Biochemist: The target is a YdhG-like domain-containing protein: MYEQKTRENDKSVEEFIENVDSPKKRQDAYRLIEIFEDTSRYKAKMWGESIIGFGSYHYKYKTGHEGDAPLVGFSPRKAKISLYFATGDTQRGELLERFGKHTAGKACVYINKLADVDEEVLRELILQSIRFLRNTYPES

The starting nanobody, numbered sequentially, is: QVQLVESGGGLVQAGGSLRLSCAASGSDFFALVMGWYRQAPGKQRELVAAINFFMLADYADSVKGRFTLSRDNAKNTVYLQMNSLKPEDTAVYYCNVHNGGSYWGQGTQVTVSS

Folding the sequences together gives this model.
């Protein structure tokens, strides 16, 4: 059996944010915590070295591979802030058109700063992602 | 439908390196977990490494420190860098992807000569 090396842990979110070099990015990270906690109803937790996650879900596949991941989260990076939304819903595309300045792949959305985006649309993206994962991986 | 395109296998001498890639494509497809399994002749298929969309990776004990898994969420592509290869790494390597359903590649042969 393999060991899952990266999971929710007890490292201080505040200590991680205080090590982020940019004062503006630190301010954005604390505001993001407020938005994510208020919207998701989960407390911020560190996942691995650099991911601030909210809630969790468990996956287990027929091969026996299993693990845990956050429902939503973000990571302040050197150049950008990564926002993690697990969805392929058509509503996601419509929300992103109203979100503000960003770049997006299938799952991740990247922003330069929080001031570039609409916080109410951010809350909608968070809720949509949680709904998608809860439907895909119902709790047992 | 989900299409998996695997590449990078081949023949290499012990101590060498190979890099496998697997691109998942399809309308509206999003990979929650991507990874690699392998099956040597006469053995059961085993997990090599898997990574979720938060970049949280799991490795089999037999490959830790030698193999590195990474993914590109923009391209739905997973990469397995295999270093310090050994003859016991010889197997067919299969890409595996999950998004609520489970999908498998056709497999790519890796052969490590002594």
């Amino acid at each position: 059996m393999y060991e899952q090396k990266t999971r929710e842990n007890d490292k201080s979110v505040e200590e991680f944010i205080e090590n982020v070099d940019s004062p503006k990015k630190r301010q954005d990270a604390y505001r993001l915590i407020e938005i994510f906690e208020d919207t998701s109803r989960y407390k911020a937790k560190m996942w691995g070295e650099s991911i601030i996650g909210f809630g969790s879900y468990h996956y287990k596949y027929k091969t026996g591979h299993e693990g845990d991941a956050p429902l939503v989260g973000f990571s302040p990076r050197k150049a950008k802030i990564s926002l993690y939304f697990a969805t392929g819903d058509t509503q996601r595309g419509e929300l992103l058109e109203r979100f503000g300045k960003h770049t997006a792949g299938k799952a991740c959305v990247y922003i330069n700063k929080l001031a570039d985006v609409d916080e109410e649309v951010l809350r909608e993206l968070i809720l949509q992602s949680i709904r998608f994962l809860r439907n895909t991986y119902p709790e047992s | 439908q989900v299409q998996l395109v695997e590449s990078g296998g081949g023949l290499v001498q012990a101590g060498g390196s190979l890099r496998l890639s697997c691109a998942a494509s399809g309308s509206d497809f999003f990979a929650l977990v991507m990874g690699w399994y392998r099956q040597a002749p006469g053995k059961q298929r085993e997990l090599v490494a898997a990574i979720n969309f938060f970049m949280l990776a799991d490795y089999a004990d037999s490959v830790k420190g030698r193999f590195t898994l990474s993914r590109d969420n923009a391209k739905n592509t997973v990469y397995l860098q295999m270093n310090s290869l050994k003859p016991e790494d010889t197997a067919v390597y299969y890409c595996n992807v999950h998004n609520g359903g489970s999908y498998w590649g056709q497999g790519t042969q890796v052969t490590v000569s002594s």

Structural biologist: All structures and binding outcomes here are computed, and none is measured.

Biochemist: Does mutating the binder's phenylalanine 53 to lysine retain, exceed or fall short of the starting binding?

Structural biologist: It is predicted to fall short. This CDR2 ring rests against target Tyr84, Ala86 and Ala107. Lysine instead hydrogen-bonds to the target's Phe85 backbone, which probably cannot repay the lost nonpolar packing.

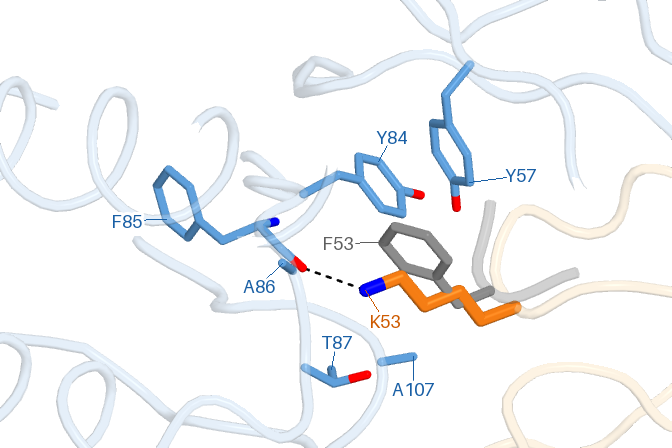
Phenylalanine 53 to lysine, with the old side chain gray, the new one orange and target residues, including Tyr84, Phe85 and Ala86, blue. Dashes in these pictures mark polar contacts in a single prediction; the text follows the consensus of the predictions, so the two can differ.

Biochemist: I'm tempted to drop asparagine 52 to aspartate with phenylalanine 54 to proline. Would I miss a better binder?

Structural biologist: No, predicted binding declines sharply, and no reliable complex emerges. Binder Phe54 had covered target Ile51, Pro70, Val72, Gly73 and Tyr84. Proline may distort CDR2, or aspartate may repel target Asp68.

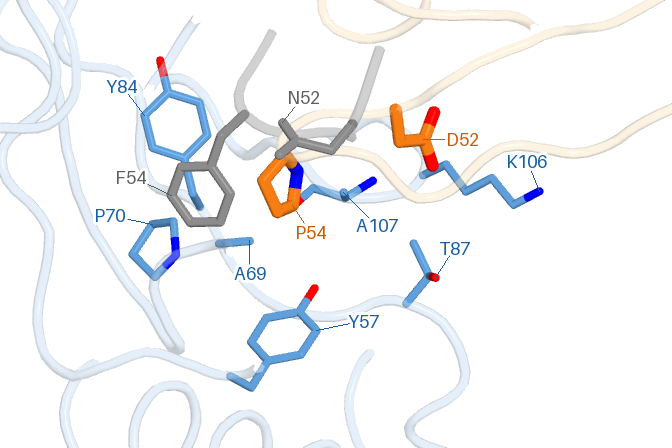
Asparagine 52 to aspartate and phenylalanine 54 to proline, with target Ala69, Pro70 and Tyr84.

Biochemist: Does phenylalanine 54 to glutamate with histidine 98 to leucine strengthen binding?

Structural biologist: No, modelled binding gets far weaker, with no dependable pose. Glutamate would bring charge into a largely nonpolar patch, while CDR3 loses the histidine lying against target Tyr61. Either could be responsible.

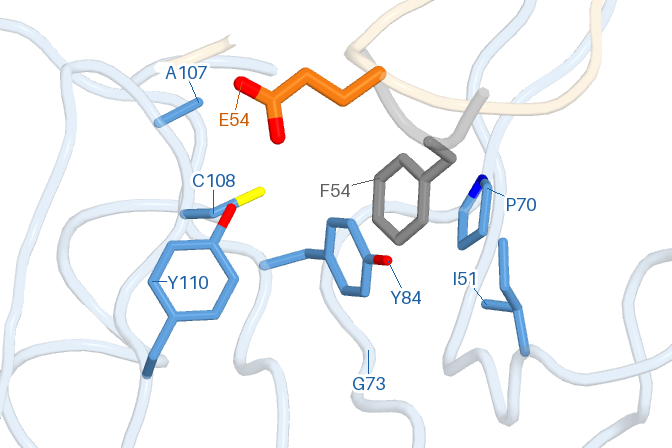
Phenylalanine 54 to glutamate, laid onto the earlier pose, with target Ile51, Pro70 and Tyr84.

Biochemist: Does phenylalanine 54 to valine match, exceed or fall short of the running best?

Structural biologist: It exceeds it in the prediction and is carried forward. Valine keeps only target Pro70 and Tyr84, while binder Phe53 gains target Tyr57. A compact nonpolar residue may let the loop settle better.

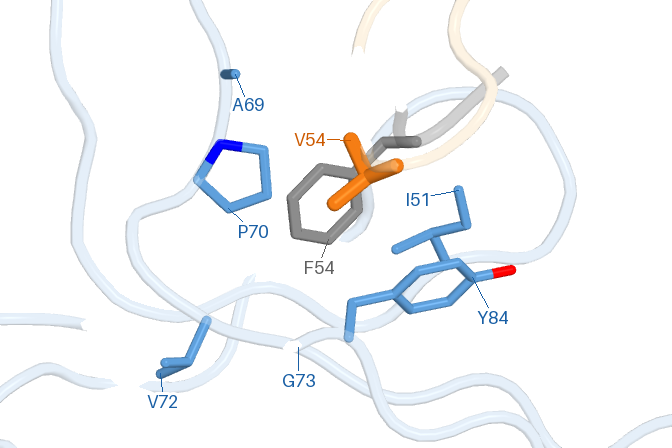
Phenylalanine 54 to valine, with target Ile51, Pro70, Val72 and Tyr84.

Biochemist: Would dropping phenylalanine 53 to tryptophan with glycine 101 to asparagine mean missing a better binder?

Structural biologist: Yes, predicted binding improves, so both join the running best. Tryptophan keeps target Tyr84 and Ala86, adds Leu71 and Phe85, and hydrogen-bonds to Tyr57. Binder position 101, in CDR3, has no lasting contact before or after, but this step cannot divide the credit.

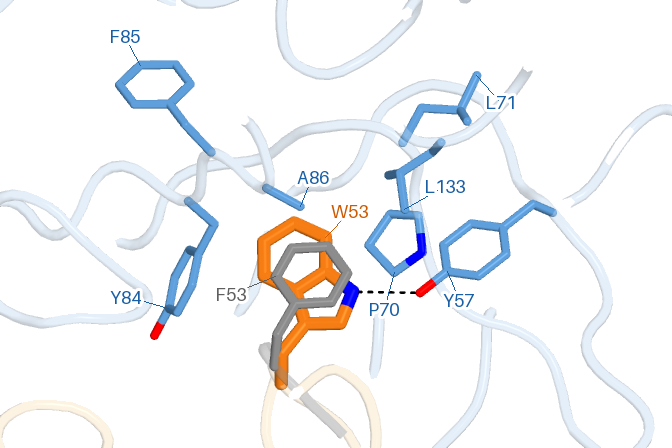
Phenylalanine 53 to tryptophan, with target Tyr57, Leu71, Tyr84 and Phe85.

Biochemist: Does serine 27 to glycine with glycine 100 to glutamate strengthen binding?

Structural biologist: No, computed binding is far weaker, and the binder's placement is uncertain. Its Ser27, in CDR1, only grazed target Asp89, and its Gly100, in CDR3, target Thr136 and Tyr137. Such light contacts explain little; altered loop shape might matter.

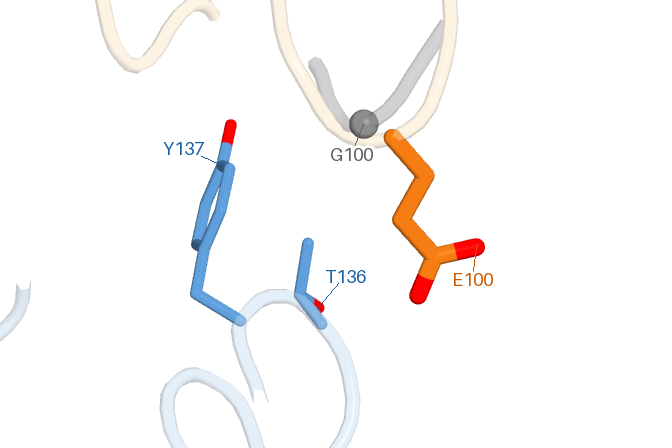
Glycine 100 to glutamate, laid onto the earlier pose, with target Thr136 and Tyr137.

Biochemist: How does aspartate 58 to glutamate with glycine 100 to phenylalanine compare with the running best?

Structural biologist: It is predicted to fall far short. In CDR2, position 58 trades a hydrogen bond to target His65 and contact with Tyr2 for contact with Gln4. The new phenylalanine reaches target Phe132 and Thr136. The longer acid may fit poorly, or CDR3 may need glycine's flexibility.

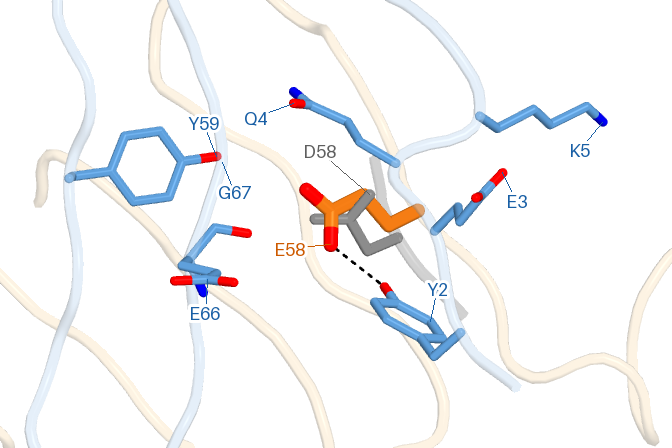
Aspartate 58 to glutamate, with target Tyr2 and Gln4.

Biochemist: If I drop the binder's tyrosine 59 to valine, do I miss an improvement?

Structural biologist: No, it is expected to bind about the same, so tyrosine stays. Either residue at this CDR2 position merely brushes target Met1 and Tyr2, with valine also near Glu3, which suggests a peripheral role.

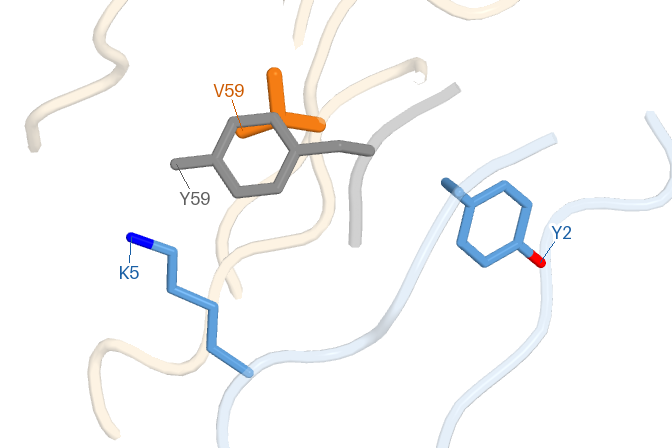
Tyrosine 59 to valine, with target Tyr2 and Lys5.

Biochemist: Does phenylalanine 30 to tyrosine strengthen binding?

Structural biologist: No, predicted binding stays about level, and the mutation is left behind. This CDR1 ring keeps target Lys106 and exchanges Ala86 and Ala107 for Thr87 and Gly88, apparently an even trade.

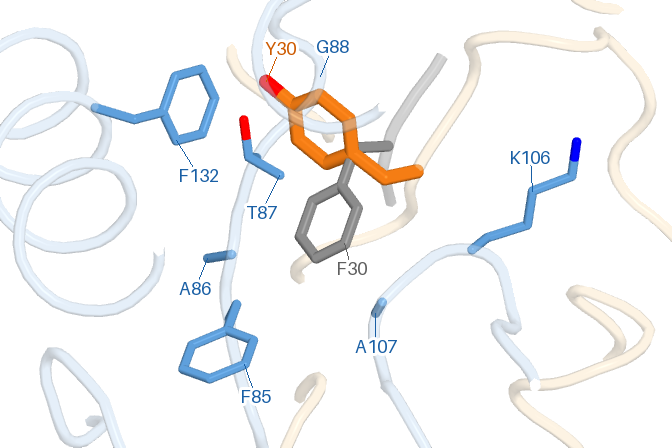
Phenylalanine 30 to tyrosine, with target Thr87, Gly88 and Lys106.

Biochemist: Does tryptophan 53 to phenylalanine with valine 54 to phenylalanine match, exceed or trail the running best?

Structural biologist: It trails in the model. Position 53 loses target Leu71, Phe85 and the Tyr57 hydrogen bond. Position 54 adds target Val72, but binder Asn52 loses the hydrogen bonds it now makes to target Tyr59 and the Asp68 backbone. Bulk at 54 may displace the loop.

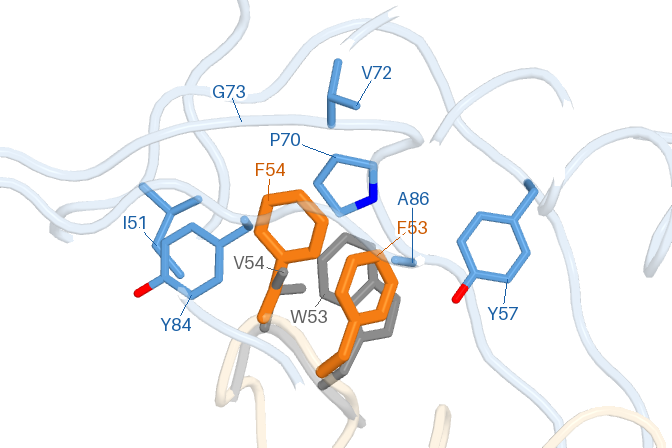
Tryptophan 53 and valine 54 each to phenylalanine, with target Tyr57, Pro70 and Tyr84.

Biochemist: I'm tempted to drop valine 33 to asparagine with alanine 57 to proline. Would I lose a better binder?

Structural biologist: No, predicted binding declines steeply, without a trustworthy pose. Binder Val33, in CDR1, sat against target Tyr59 and Tyr61, rings that may suit asparagine less. Binder Ala57 had no stable contact, but proline could strain CDR2.

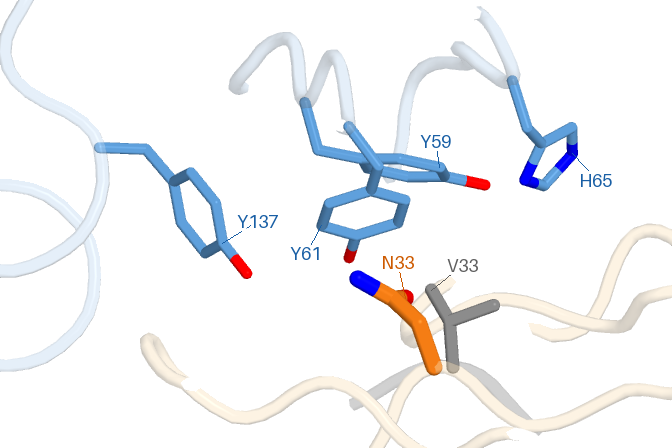
Valine 33 to asparagine, laid onto the earlier pose, with target Tyr59 and Tyr61.

Biochemist: Does asparagine 52 to proline with glycine 100 to glutamate strengthen binding?

Structural biologist: No, modelled binding is much weaker, and the complex is uncertain. Proline cannot replace asparagine's hydrogen bonds to target Tyr59 and Asp68. Each variant replacing binder Gly100 fares badly, though always alongside another mutation.

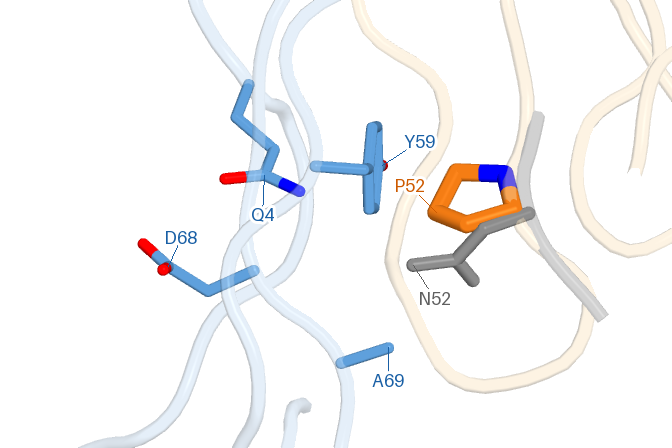
Asparagine 52 to proline, laid onto the earlier pose, with target Tyr59 and Asp68.

Biochemist: Where does valine 54 to phenylalanine with leucine 56 to threonine stand against the running best?

Structural biologist: Far below it in predicted binding. Threonine, in CDR2, gives up leucine's contact with target Trp47 and touches Gln4 and Thr6. With phenylalanine at 54, binder Asn52 again loses its hydrogen bonds. Crowding and lost nonpolar packing may both contribute.

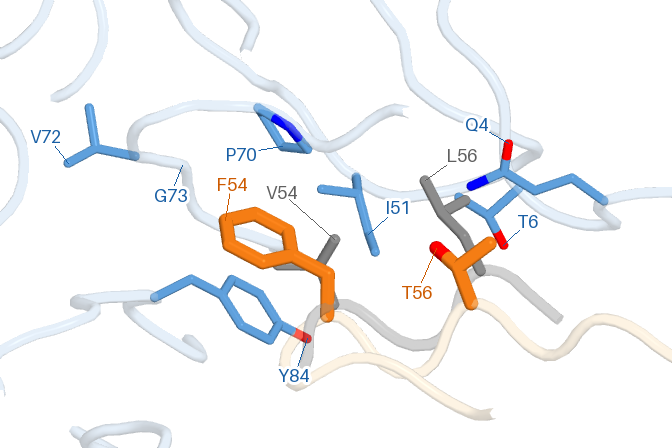
Valine 54 to phenylalanine and leucine 56 to threonine, with target Gln4, Thr6, Pro70 and Tyr84.

Biochemist: Would skipping asparagine 52 to phenylalanine mean missing a better binder?

Structural biologist: No, computed binding drops greatly, leaving no convincing pose. This mutation isolates position 52. The ring cannot reproduce the hydrogen bonds to target Tyr59 and Asp68, and is probably too large for the space.

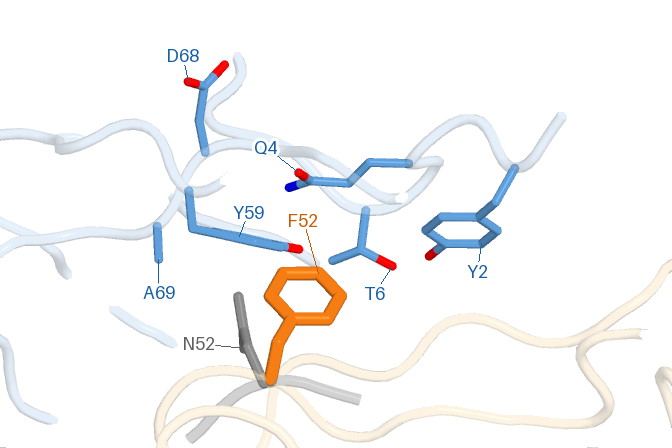
Asparagine 52 to phenylalanine, with target Tyr59, Asp68 and Ala69.

Biochemist: Does tryptophan 53 to phenylalanine alone strengthen binding?

Structural biologist: No, predicted binding is about the same, and tryptophan stays. Phenylalanine still meets target Tyr57, Tyr84, Phe85 and Ala86, though the Tyr57 hydrogen bond goes, as does binder Asn52's bond to target Tyr59. Either ring seems adequate, so tryptophan alone doesn't explain its earlier gain with binder Asn101, and the double reversion probably suffered from phenylalanine at 54.

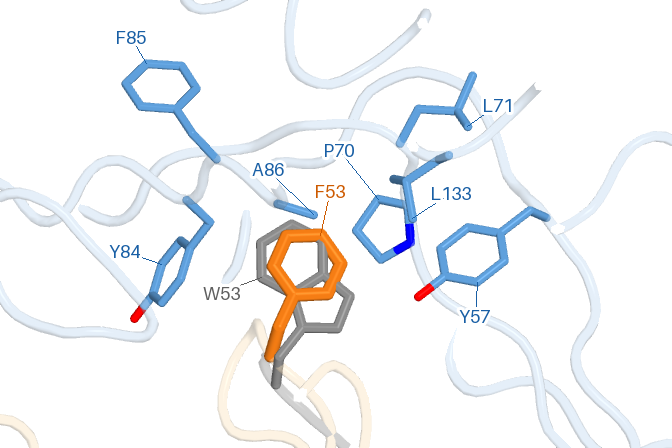
Tryptophan 53 to phenylalanine, with target Tyr57, Tyr84 and Phe85.

Biochemist: Does leucine 32 to isoleucine match, exceed or fall short of the running best?

Structural biologist: It is predicted to fall far short. This CDR1 residue keeps target Tyr137 but moves from Leu133 to Phe132. Binder Trp53 gains target Ala107 and Leu133, while binder Asn52 loses its hydrogen bonds. Branching nearer the backbone may shift both loops.

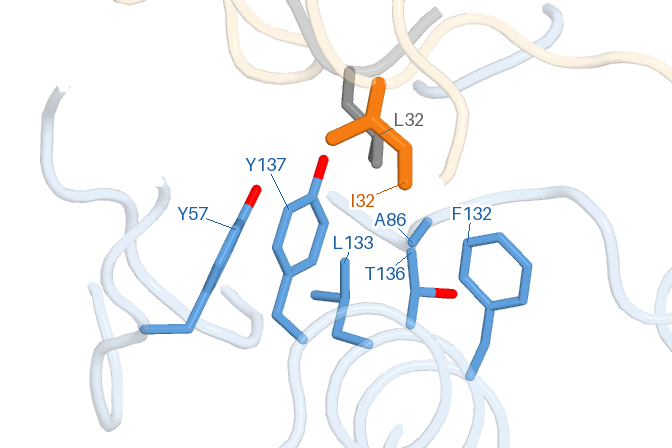
Leucine 32 to isoleucine, with target Phe132, Leu133 and Tyr137.

Biochemist: Suppose I drop phenylalanine 29 to leucine with alanine 57 to valine. Do I miss a better binder?

Structural biologist: No, expected binding is similar, so neither is kept. Position 29, in CDR1, skims target Asp89 and Lys106 either way, and the new valine scarcely reaches target Thr6. Neither seems to bear much load here.

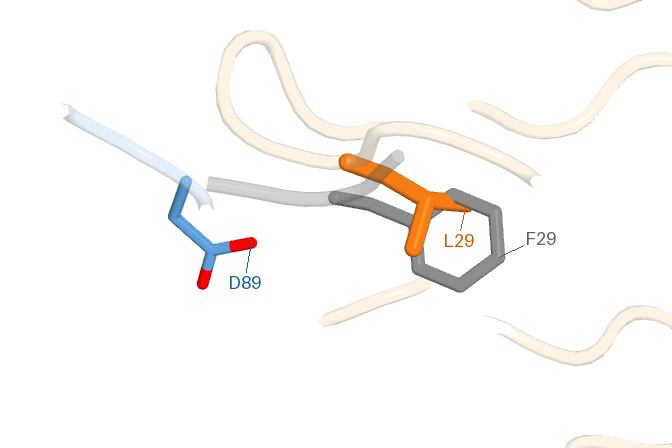
Phenylalanine 29 to leucine, with target Asp89.

Biochemist: Does aspartate 28 to isoleucine with phenylalanine 30 to valine strengthen binding?

Structural biologist: Yes, predicted binding strengthens, and both CDR1 mutations are kept. Position 28 loses a faint contact with target Thr90. Position 30 keeps target Ala107 and trades Ala86 and Lys106 for Phe132. Binder Phe29 now meets target Gly88, and binder Asp58 forms a salt bridge with target Arg7, although binder Asn52 loses its bond to target Asp68. Less bulk or less negative charge may reseat the loop; the two aren't separated.

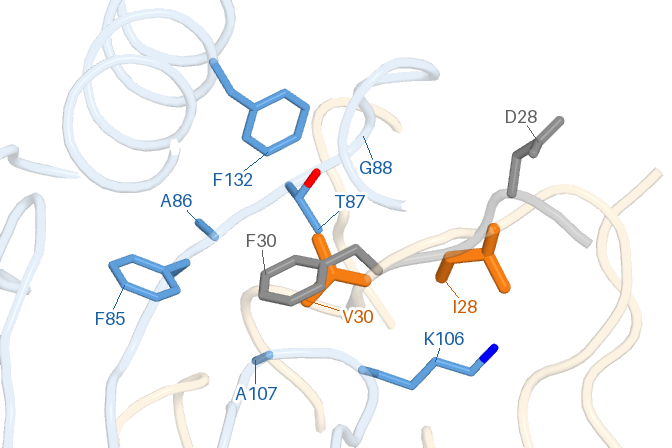
Aspartate 28 to isoleucine and phenylalanine 30 to valine, with target Gly88, Ala107 and Phe132.

Biochemist: Which design is best overall?

Structural biologist: The one carrying Ile28, Val30, Trp53, Val54 and Asn101. It has a confidently modelled interface and is predicted to bind far better than the start: QVQLVESGGGLVQAGGSLRLSCAASGSIFVALVMGWYRQAPGKQRELVAAINWVMLADYADSVKGRFTLSRDNAKNTVYLQMNSLKPEDTAVYYCNVHNGNSYWGQGTQVTVSS

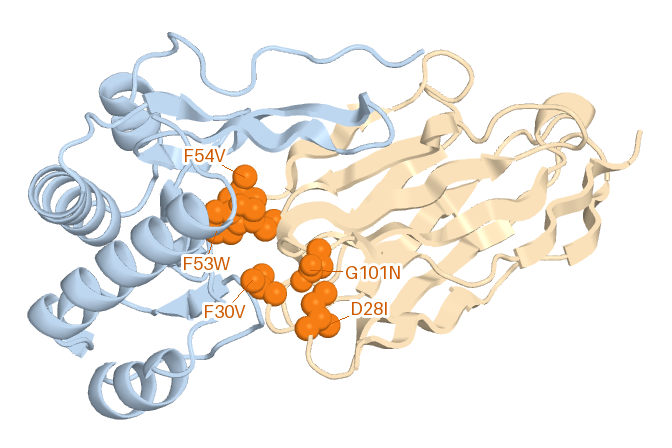
The whole final complex, with the target pale blue, the binder pale orange and side chains that differ from the start as orange spheres.

Biochemist: What does this target want from a binder?

Structural biologist: In CDR2, the predictions favor asparagine at 52, an aromatic ring at 53 against target Tyr57 and Tyr84, and compact, nonpolar valine at 54 against target Pro70. In CDR1, they favor leucine at 32, against the helix bearing target Leu133.

On evidence from paired mutations only, they also favor isoleucine at 28 with valine at 30, valine at 33 and histidine at 98 beside target Tyr61, leucine at 56 on target Trp47, aspartate at 58 near target Arg7 and His65, and glycine at 100.

They disfavor lysine at 53, phenylalanine at 52 or 54, isoleucine at 32 and, less certainly, proline in CDR2 or acids at 52 and 54. Extra contacts need not help: the predictions seem to favor side chains that leave their neighbors well seated.